# Designing a minibinder against a TPM domain-containing protein

A serine, small and able to hydrogen-bond, sits on a helix at this site on a TPM domain-containing protein from the Bacteroidota/Chlorobiota group. All structures and binding effects here were computed, not measured.

Target sequence: MKYLSALPLIIILVFSSNSYSQNLFPNTFEDCNTERFALEMDTTTAKIADSKLISIITTGLDQENLENVNGIMALQVIVELDGSSCLLSYDNRLNIEGFGSKLKTEIDKNLKWLEQSKKVAAIVSIRIQDGLIEFKRLGMGGDKGIHELQN

Starting binder: MTLEEALAKLKPETRKAVEKAIKENGISEKEAATIIEYFFEYKELALKAKEGKATKEERKAMRFRKLYLLKFHNKLGDEAFEMLKKDILGGVNQ

Backbone model:
Amino acid sequence: MKYLSALPLIIILVFSSNSYSQNLFPNTFEDCNTERFALEMDTTTAKIADSKLISIITTGLDQENLENVNGIMALQVIVELDGSSCLLSYDNRLNIEGFGSKLKTEIDKNLKWLEQSKKVAAIVSIRIQDGLIEFKRLGMGGDKGIHELQN
Amino acid sequence: MTLEEALAKLKPETRKAVEKAIKENGISEKEAATIIEYFFEYKELALKAKEGKATKEERKAMRFRKLYLLKFHNKLGDEAFEMLKKDILGGVNQ
């Protein structure tokens, strides 16, 4: 087949950038720049006050109040050198849905991290249970796969 | 309560910071009044809980008031939020 070499070349170029396989979670967005980001492996690189993180995320859930919201959500956020965010993917295990567009907008516009020396993917797990909110920073690397980072 | 009633409960400098945040950040009058009201309600519930006198229902109400306030932290901005904490809570931290 005369086009076999051209098709494998295109596929190889896409895969060699690693951008195609970088989404961790089922709900994905296509507008982030995924070139050359590092993984958070042992400690957090991206820094932000807990209250700011909570404020942006809970606003993004598009609920007047959170009285009936329960479950877990995980976020994969690309964090640029200037601290700006781009929500790359998320997994929704909360008992609410339909907020993905608002969550994306709130994160991309308003979630500002401290300025930093390298671009990373920050992985944030949020649990909401009965008015308590708990979040964890997750890492990737080594033979552990996804694991909790030390604060 | 109305926003004017809520603002009247604040120190002048706190009121000014909140009015600036409302104008600049698109907080509705109902939202702003609720934020101020919830700061006062959280204060009362937190003091009761600190004294060991809060019921299970009051502890739950306290948590939801706090979560509502935290939700609006970024939209209010650090200045208005911190001034509201200082004015109303006076060092009560939960």
């Amino acid at each position: 087949m005369k086009y076999l070499s051209a098709l494998p070349l295109i596929i190889i170029l896409v895969f060699s950038s690693n951008s195609y396989s970088q989404n961790l979670f089922p709900n994905t967005f296509e507008d982030c720049n995924t070139e050359r980001f590092a993984l958070e492996m042992d400690t957090t690189t991206a820094k932000i006050a807990d209250s700011k993180l909570i404020s942006i995320i809970t606003t993004g859930l598009d609920q007047e109040n959170l009285e009936n919201v329960n479950g877990i959500m995980a976020l994969q956020v690309i964090v640029e050198l200037d601290g700006s965010s781009c929500l790359l993917s998320y997994d929704n295990r909360l008992n609410i849905e339909g907020f993905g567009s608002k969550l994306k907008t709130e994160i991309d516009k308003n979630l500002k991290w401290l300025e930093q020396s390298k671009k990373v993917a920050a992985i944030v797990s949020i649990r909401i249970q009965d008015g308590l909110i708990e979040f964890k920073r997750l890492g990737m690397g080594g033979d552990k796969g996804i694991h909790e980072l030390q604060n | 309560m109305t926003l004017e009633e809520a603002l009247a409960k604040l120190k002048p400098e706190t009121r000014k910071a909140v009015e600036k945040a409302i104008k600049e950040n698109g907080i509705s009058e109902k939202e702003a009044a609720t934020i101020i009201e919830y700061f006062f309600e959280y204060k009362e519930l937190a003091l009761k809980a600190k004294e060991g006198k809060a019921t299970k229902e009051e502890r739950k109400a306290m948590r939801f008031r706090k979560l509502y306030l935290l939700k609006f932290h970024n939209k209010l901005g650090d200045e208005a939020f911190e001034m509201l904490k200082k004015d109303i809570l006076g060092g009560v931290n939960q």

That serine, the target's Ser55, lay against helix 4 of the 94-residue binder, as did two target loops carrying Leu66 and Gly131. Every edit below was made in the binder, on the best design so far, called the parent sequence.

## 1. Lys71→Ile + His73→Arg

Lys71 lay against the target's Thr58 and Thr59 and hydrogen-bonded to the backbone of Gln63 and Glu64. His73 only grazed Ser51 and Ser55. One would expect this variant to bind more weakly than the parent sequence. It could not be placed reliably, perhaps because isoleucine cannot make lysine's side-chain hydrogen bonds.

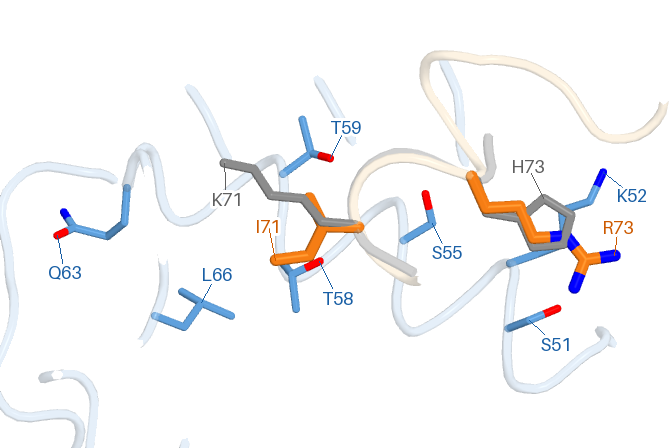
Lys71→Ile + His73→Arg overlaid on the parent pose near Ser55 and Thr58, with old side chains gray, new ones orange and target residues blue. These views use one predicted model apiece and draw its polar contacts as dashes; a bond that most other predictions lack is treated as absent in the text.

## 2. Leu67→Phe + Lys71→Ile + His73→Pro

Leu67 nestled against the target's Leu66, Gly131 and Ile133, while Lys71 reached the loop and His73 was peripheral. Predicted binding suffered, and the pose was uncertain. Proline may have disrupted helix 4, though any of the edits could be responsible.

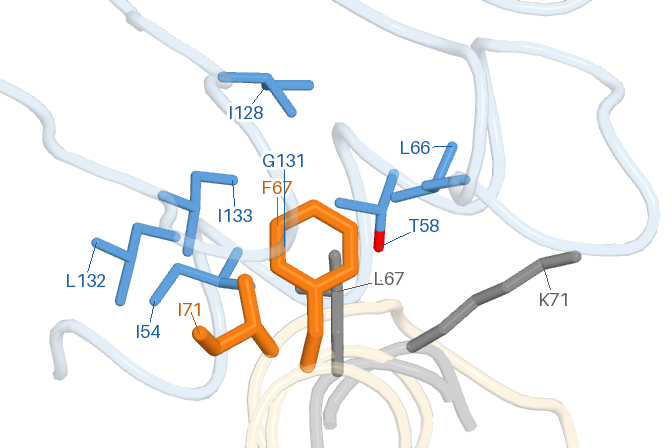
Leu67→Phe and Lys71→Ile overlaid on the parent pose near Thr58, Leu66 and Ile133.

## 3. Lys71→Arg

This edit kept the positive charge on the side chain that bonded to the target's Gln63 and Glu64. The computed verdict was worse binding. No dependable pose emerged, suggesting that charge alone did not preserve the fit.

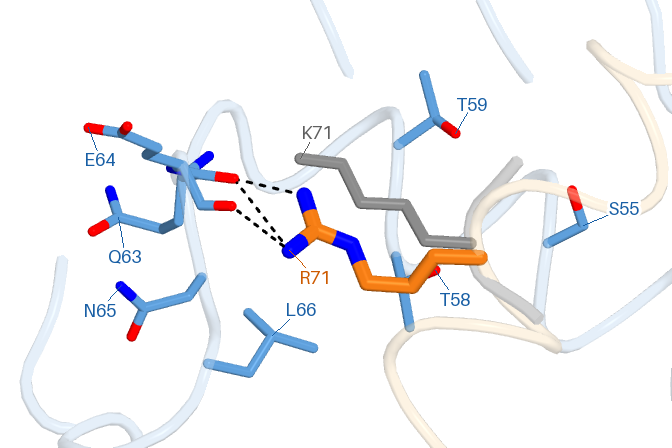
Lys71→Arg near Thr58, Gln63 and Glu64.

## 4. Phe72→Tyr

Phe72, on helix 4, merely brushed the target's Ser55. Adding the hydroxyl improved predicted binding, and Tyr72 joined the parent sequence. Its contact stayed just as marginal, leaving the gain unexplained.

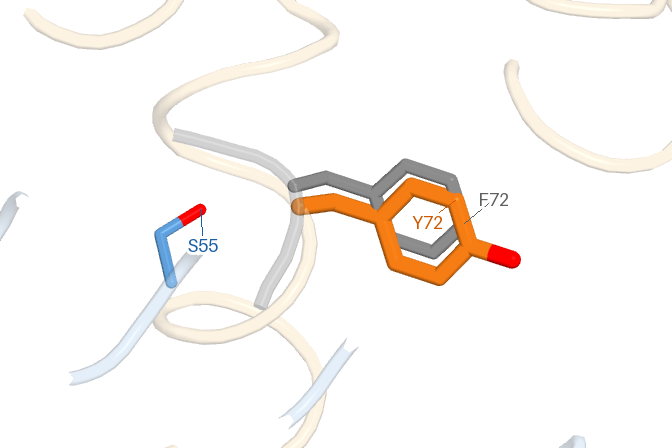
Phe72→Tyr beside Ser55.

## 5. Lys30→Arg + Tyr68→Glu + Lys71→Arg

Lys30, on helix 3, skimmed the target's Glu64, Tyr68 rested on Asn65, and Lys71 bonded to the same loop. Much weaker binding would be expected of this variant. Its placement was unreliable. Glutamate may suit this acidic loop poorly, but its effect was not isolated.

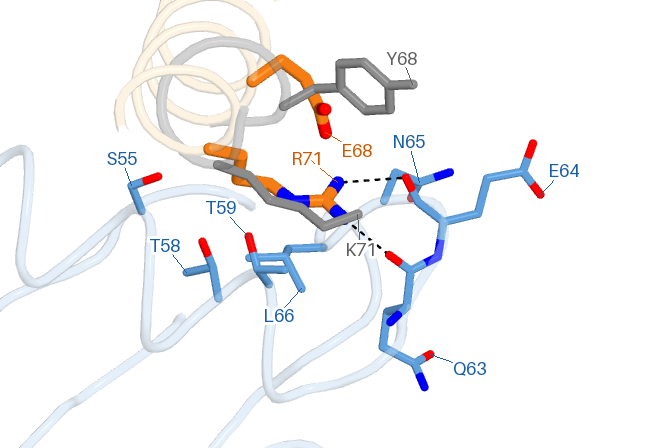
Tyr68→Glu and Lys71→Arg near Glu64, Asn65 and Leu66.

## 6. Lys71→Arg

The lysine spanning the target's Thr58 and Glu64 was replaced again, now with Tyr72 present. Modelled binding suffered badly. The pose was again unresolved, so Tyr72 was evidently not enough to accommodate arginine.

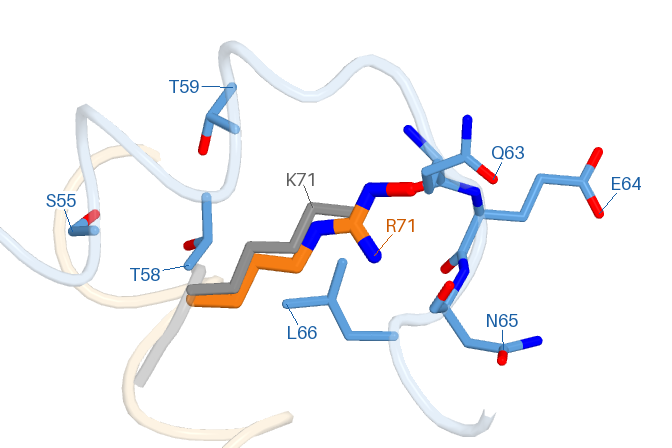
Lys71→Arg near Thr59, Gln63 and Glu64.

## 7. Leu70→Ile

Leu70 hydrogen-bonded through its backbone to the target's Ser55. The predicted verdict was far worse binding, with no trustworthy pose. Isoleucine branches next to the backbone and may have disturbed the local fit.

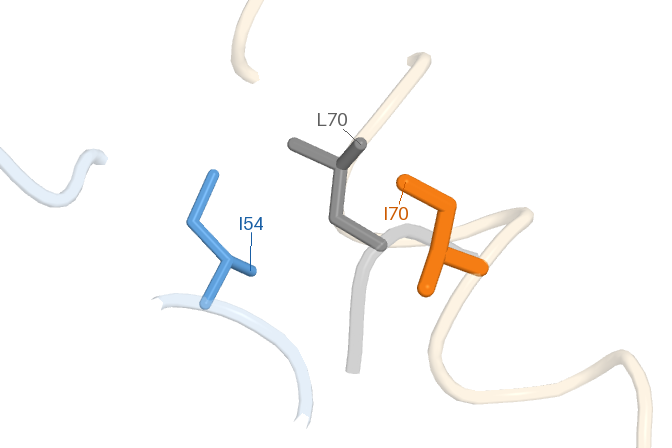
Leu70→Ile beside Ile54.

## 8. Phe64→Asn + Leu70→His

Phe64 covered the target's Leu66, Glu67, Asp130 and Gly131, and Leu70's backbone bonded to Ser55. Together the edits severely impaired predicted binding. No clear pose formed, plausibly because two nonpolar side chains became polar.

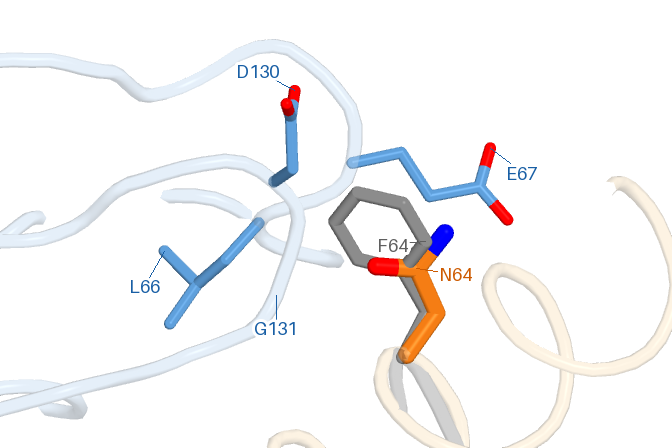
Phe64→Asn overlaid on the parent pose near Leu66, Glu67, Asp130 and Gly131.

## 9. Thr34→Ser + Lys71→Arg + Asn74→Val

Thr34, on helix 3, had no lasting target contact. Lys71 bridged the target's helix and loop, and Asn74 touched Ile56 and bonded through its backbone to Ser55. One would expect this variant to bind far more tightly, and it became the parent sequence.

Val74 packed against Lys52, Ser55 and Ile56 and retained the backbone bond. Arg71 kept the bonds to Gln63 and Glu64 but lost contact with Thr59. The binder's Tyr68 gained packing and a hydrogen bond with Leu66, and Leu70 reached Ile54. Since arginine alone had lowered predicted binding, at least one accompanying edit mattered. Valine's nonpolar packing is a plausible cause, but it was not separated from Ser34.

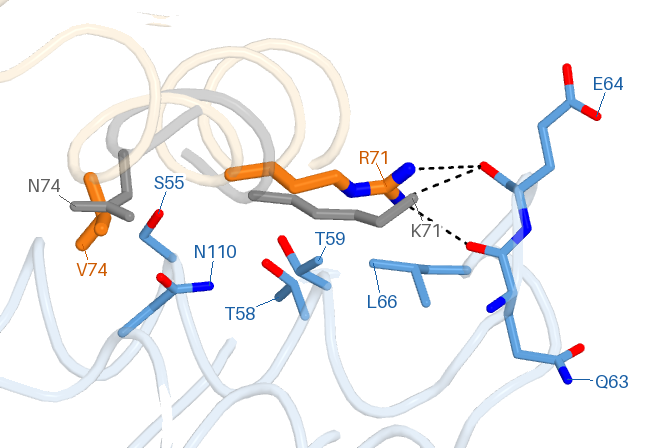
Lys71→Arg + Asn74→Val near Ser55, Thr58 and Glu64.

## 10. Arg63→Glu + Leu67→Arg

Arg63 bonded to the backbone of the target's Asp130 and touched Leu132. Leu67 sat among Thr58, Leu66, Gly131 and Ile133. Computed binding fell steeply, and the pose became uncertain. Likely liabilities were an acid beside Asp130 and a charge in a largely nonpolar patch.

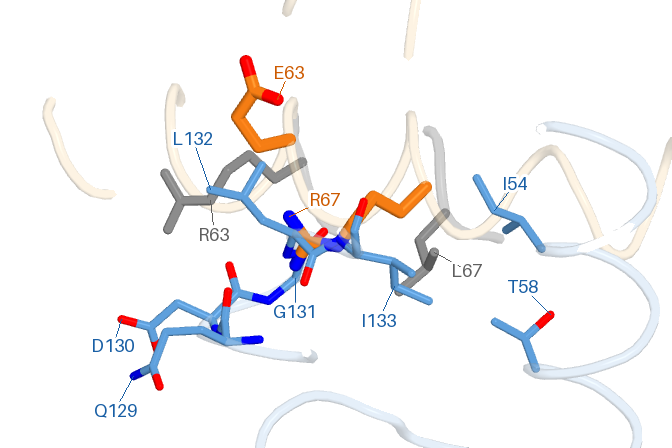
Arg63→Glu + Leu67→Arg overlaid on the parent pose near Asp130, Gly131 and Ile133.

## 11. Leu67→Phe + Val74→Asn

Leu67 occupied the patch by the target's Ile133, and Val74 lay on Lys52, Ser55 and Ile56. The modelled verdict was much worse binding, without a dependable pose. The ring may have crowded the patch, and the reversion again paired Arg71 with Asn74, a combination that had fared poorly.

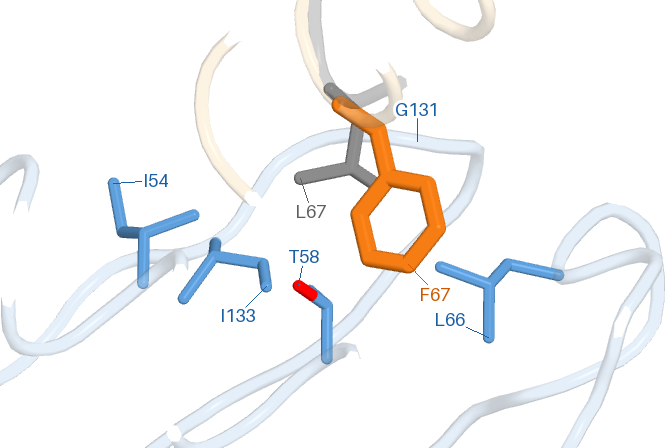
Leu67→Phe overlaid on the parent pose near Thr58, Leu66 and Ile133.

## 12. Phe64→Leu + Arg71→Ile + His73→Ser

Phe64 spanned both target loops, and Arg71 bonded to Gln63 and Glu64. His73 now hydrogen-bonded to Ser51 and leaned on Lys52. These edits greatly impaired predicted binding and left the placement unclear. Losing the long polar reach at 71 and 73 may have contributed.

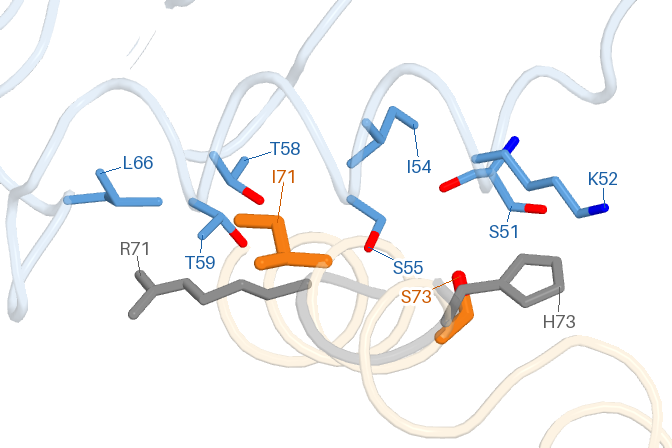
Arg71→Ile and His73→Ser overlaid on the parent pose near Ser51, Lys52 and Thr58.

## 13. Phe64→Leu + Tyr68→Lys

Both aromatic residues touched the target's Leu66, and Tyr68 also bonded to its backbone. Far weaker binding would be expected here. No reliable pose was found, possibly because flexible lysine could not replace tyrosine's ring and hydroxyl.

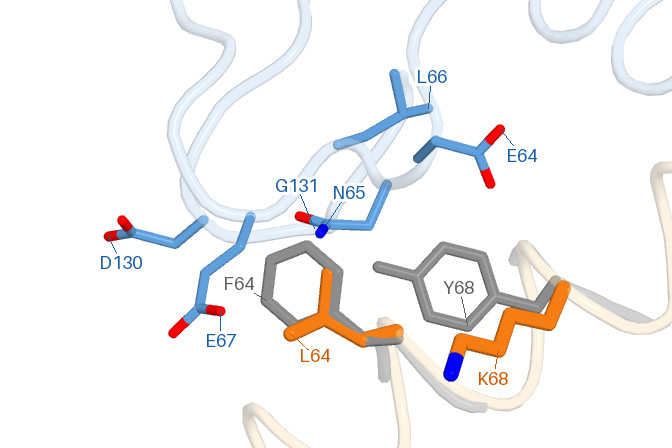
Phe64→Leu + Tyr68→Lys near Asn65, Leu66 and Glu67.

## 14. Leu67→Phe + Tyr68→Phe

Leu67 filled the patch beside the target's Gly131, and Tyr68 hydrogen-bonded to the backbone of Leu66. Predicted binding dropped sharply, with the pose in doubt. Extra bulk at 67, the missing hydroxyl at 68, or both could account for it.

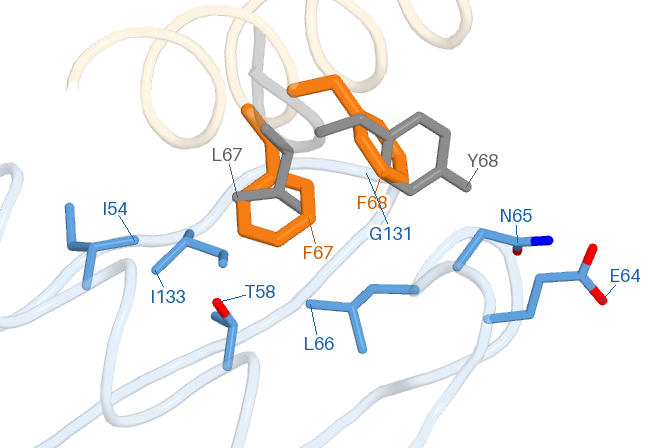
Leu67→Phe + Tyr68→Phe near Leu66, Gly131 and Ile133.

## 15. Arg71→Met + Val74→Asn

Arg71 bonded to the target's Gln63 and Glu64, while Val74 rested on Ile56. The computed verdict was far worse binding, and no pose was well supported. Methionine is long but lacks side-chain hydrogen-bond donors, and asparagine probably gave up some of valine's packing.

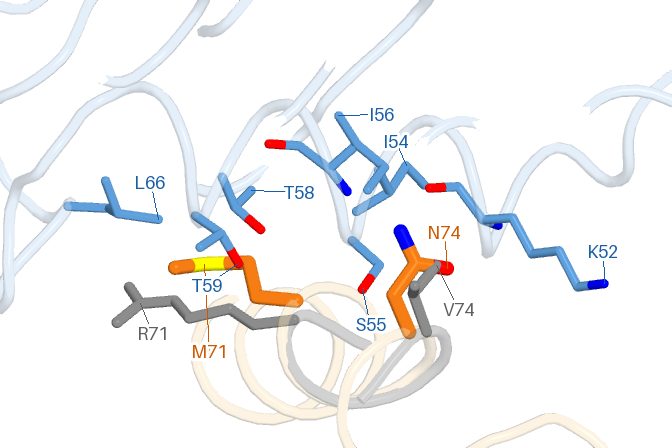
Arg71→Met + Val74→Asn overlaid on the parent pose near Ser55, Ile56 and Thr58.

## 16. Phe64→Leu + Leu69→Ile

Phe64 contacted the target's Leu66, Glu67, Asp130 and Gly131, whereas Leu69 had no persistent contact. The pair improved predicted binding and was carried forward.

Leu64 kept all those contacts except Asp130, where the binder's Lys60 now packed and regained a salt bridge seen in the starting design. Tyr68 added a hydrogen bond to Asn65, and Ile69 stayed off the interface. The smaller leucine may have made room for Lys60, though neither edit was tested alone. The losses in variants 12 and 13 therefore probably arose from the edits accompanying Leu64.

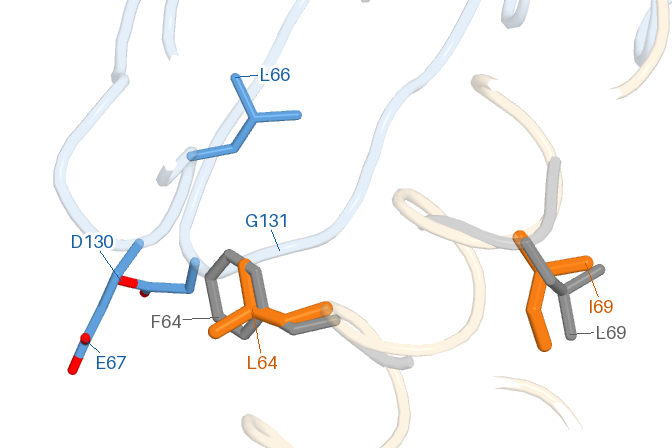
Phe64→Leu + Leu69→Ile near Leu66, Asp130 and Gly131.

## 17. Leu64→Asn

Leu64 lay against the target's Leu66, Glu67 and Gly131. One would expect the asparagine variant to bind much more weakly. It had no reliable pose. Because the two side chains are of similar size, this single edit suggests that the position needs nonpolar character.

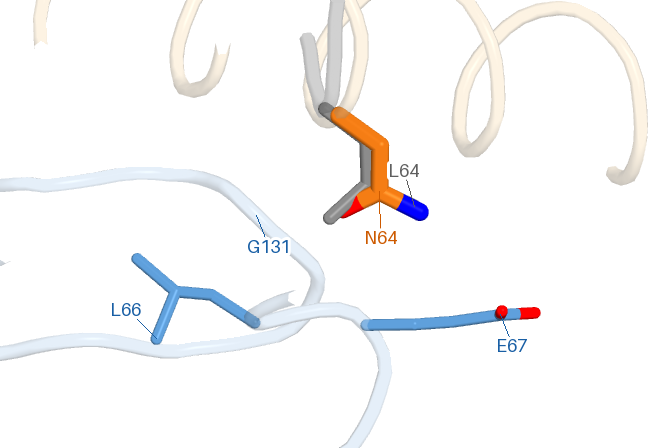
Leu64→Asn near Leu66, Glu67 and Gly131.

## What this target wants

Variant 16 was the best overall, carrying Thr34→Ser + Phe64→Leu + Leu69→Ile + Lys71→Arg + Phe72→Tyr + Asn74→Val. Its interface was confidently modelled, and its predicted binding far exceeded the starting design's.

Final binder: MTLEEALAKLKPETRKAVEKAIKENGISEKEAASIIEYFFEYKELALKAKEGKATKEERKAMRLRKLYILRYHVKLGDEAFEMLKKDILGGVNQ

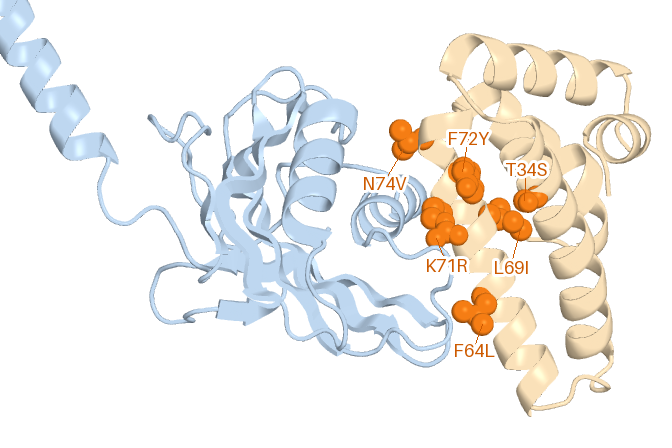
The final complex, with the target pale blue, the binder pale orange and side chains changed from the start as orange spheres.

The predictions favored an interface carried by binder helix 4, with nonpolar side chains of moderate size. Leu64 and Leu67 covered the target's Leu66 and Gly131, while Leu70 and Val74 met Ile54 and Ile56 on either side of Ser55.

Around these, they favored polar groups with specific partners. Lys60 and Arg63 engaged the target's Asp130, Tyr68 bonded to Asn65 and Leu66, His73 to Ser51, and Asp78 paired with Lys52. Position 71 appeared to need a long hydrogen-bond donor reaching Gln63 and Glu64, with arginine favored only alongside Ser34 and Val74. Tyr72 helped for reasons the contacts did not reveal.

The clearest edits to avoid were asparagine at 64 and isoleucine at 70, each disfavored on its own. On the weaker evidence of combined edits, the predictions also argued against an acid at 63, bulk or charge at 67, replacing Tyr68 or His73, a nonpolar residue at 71, and restoring asparagine at 74.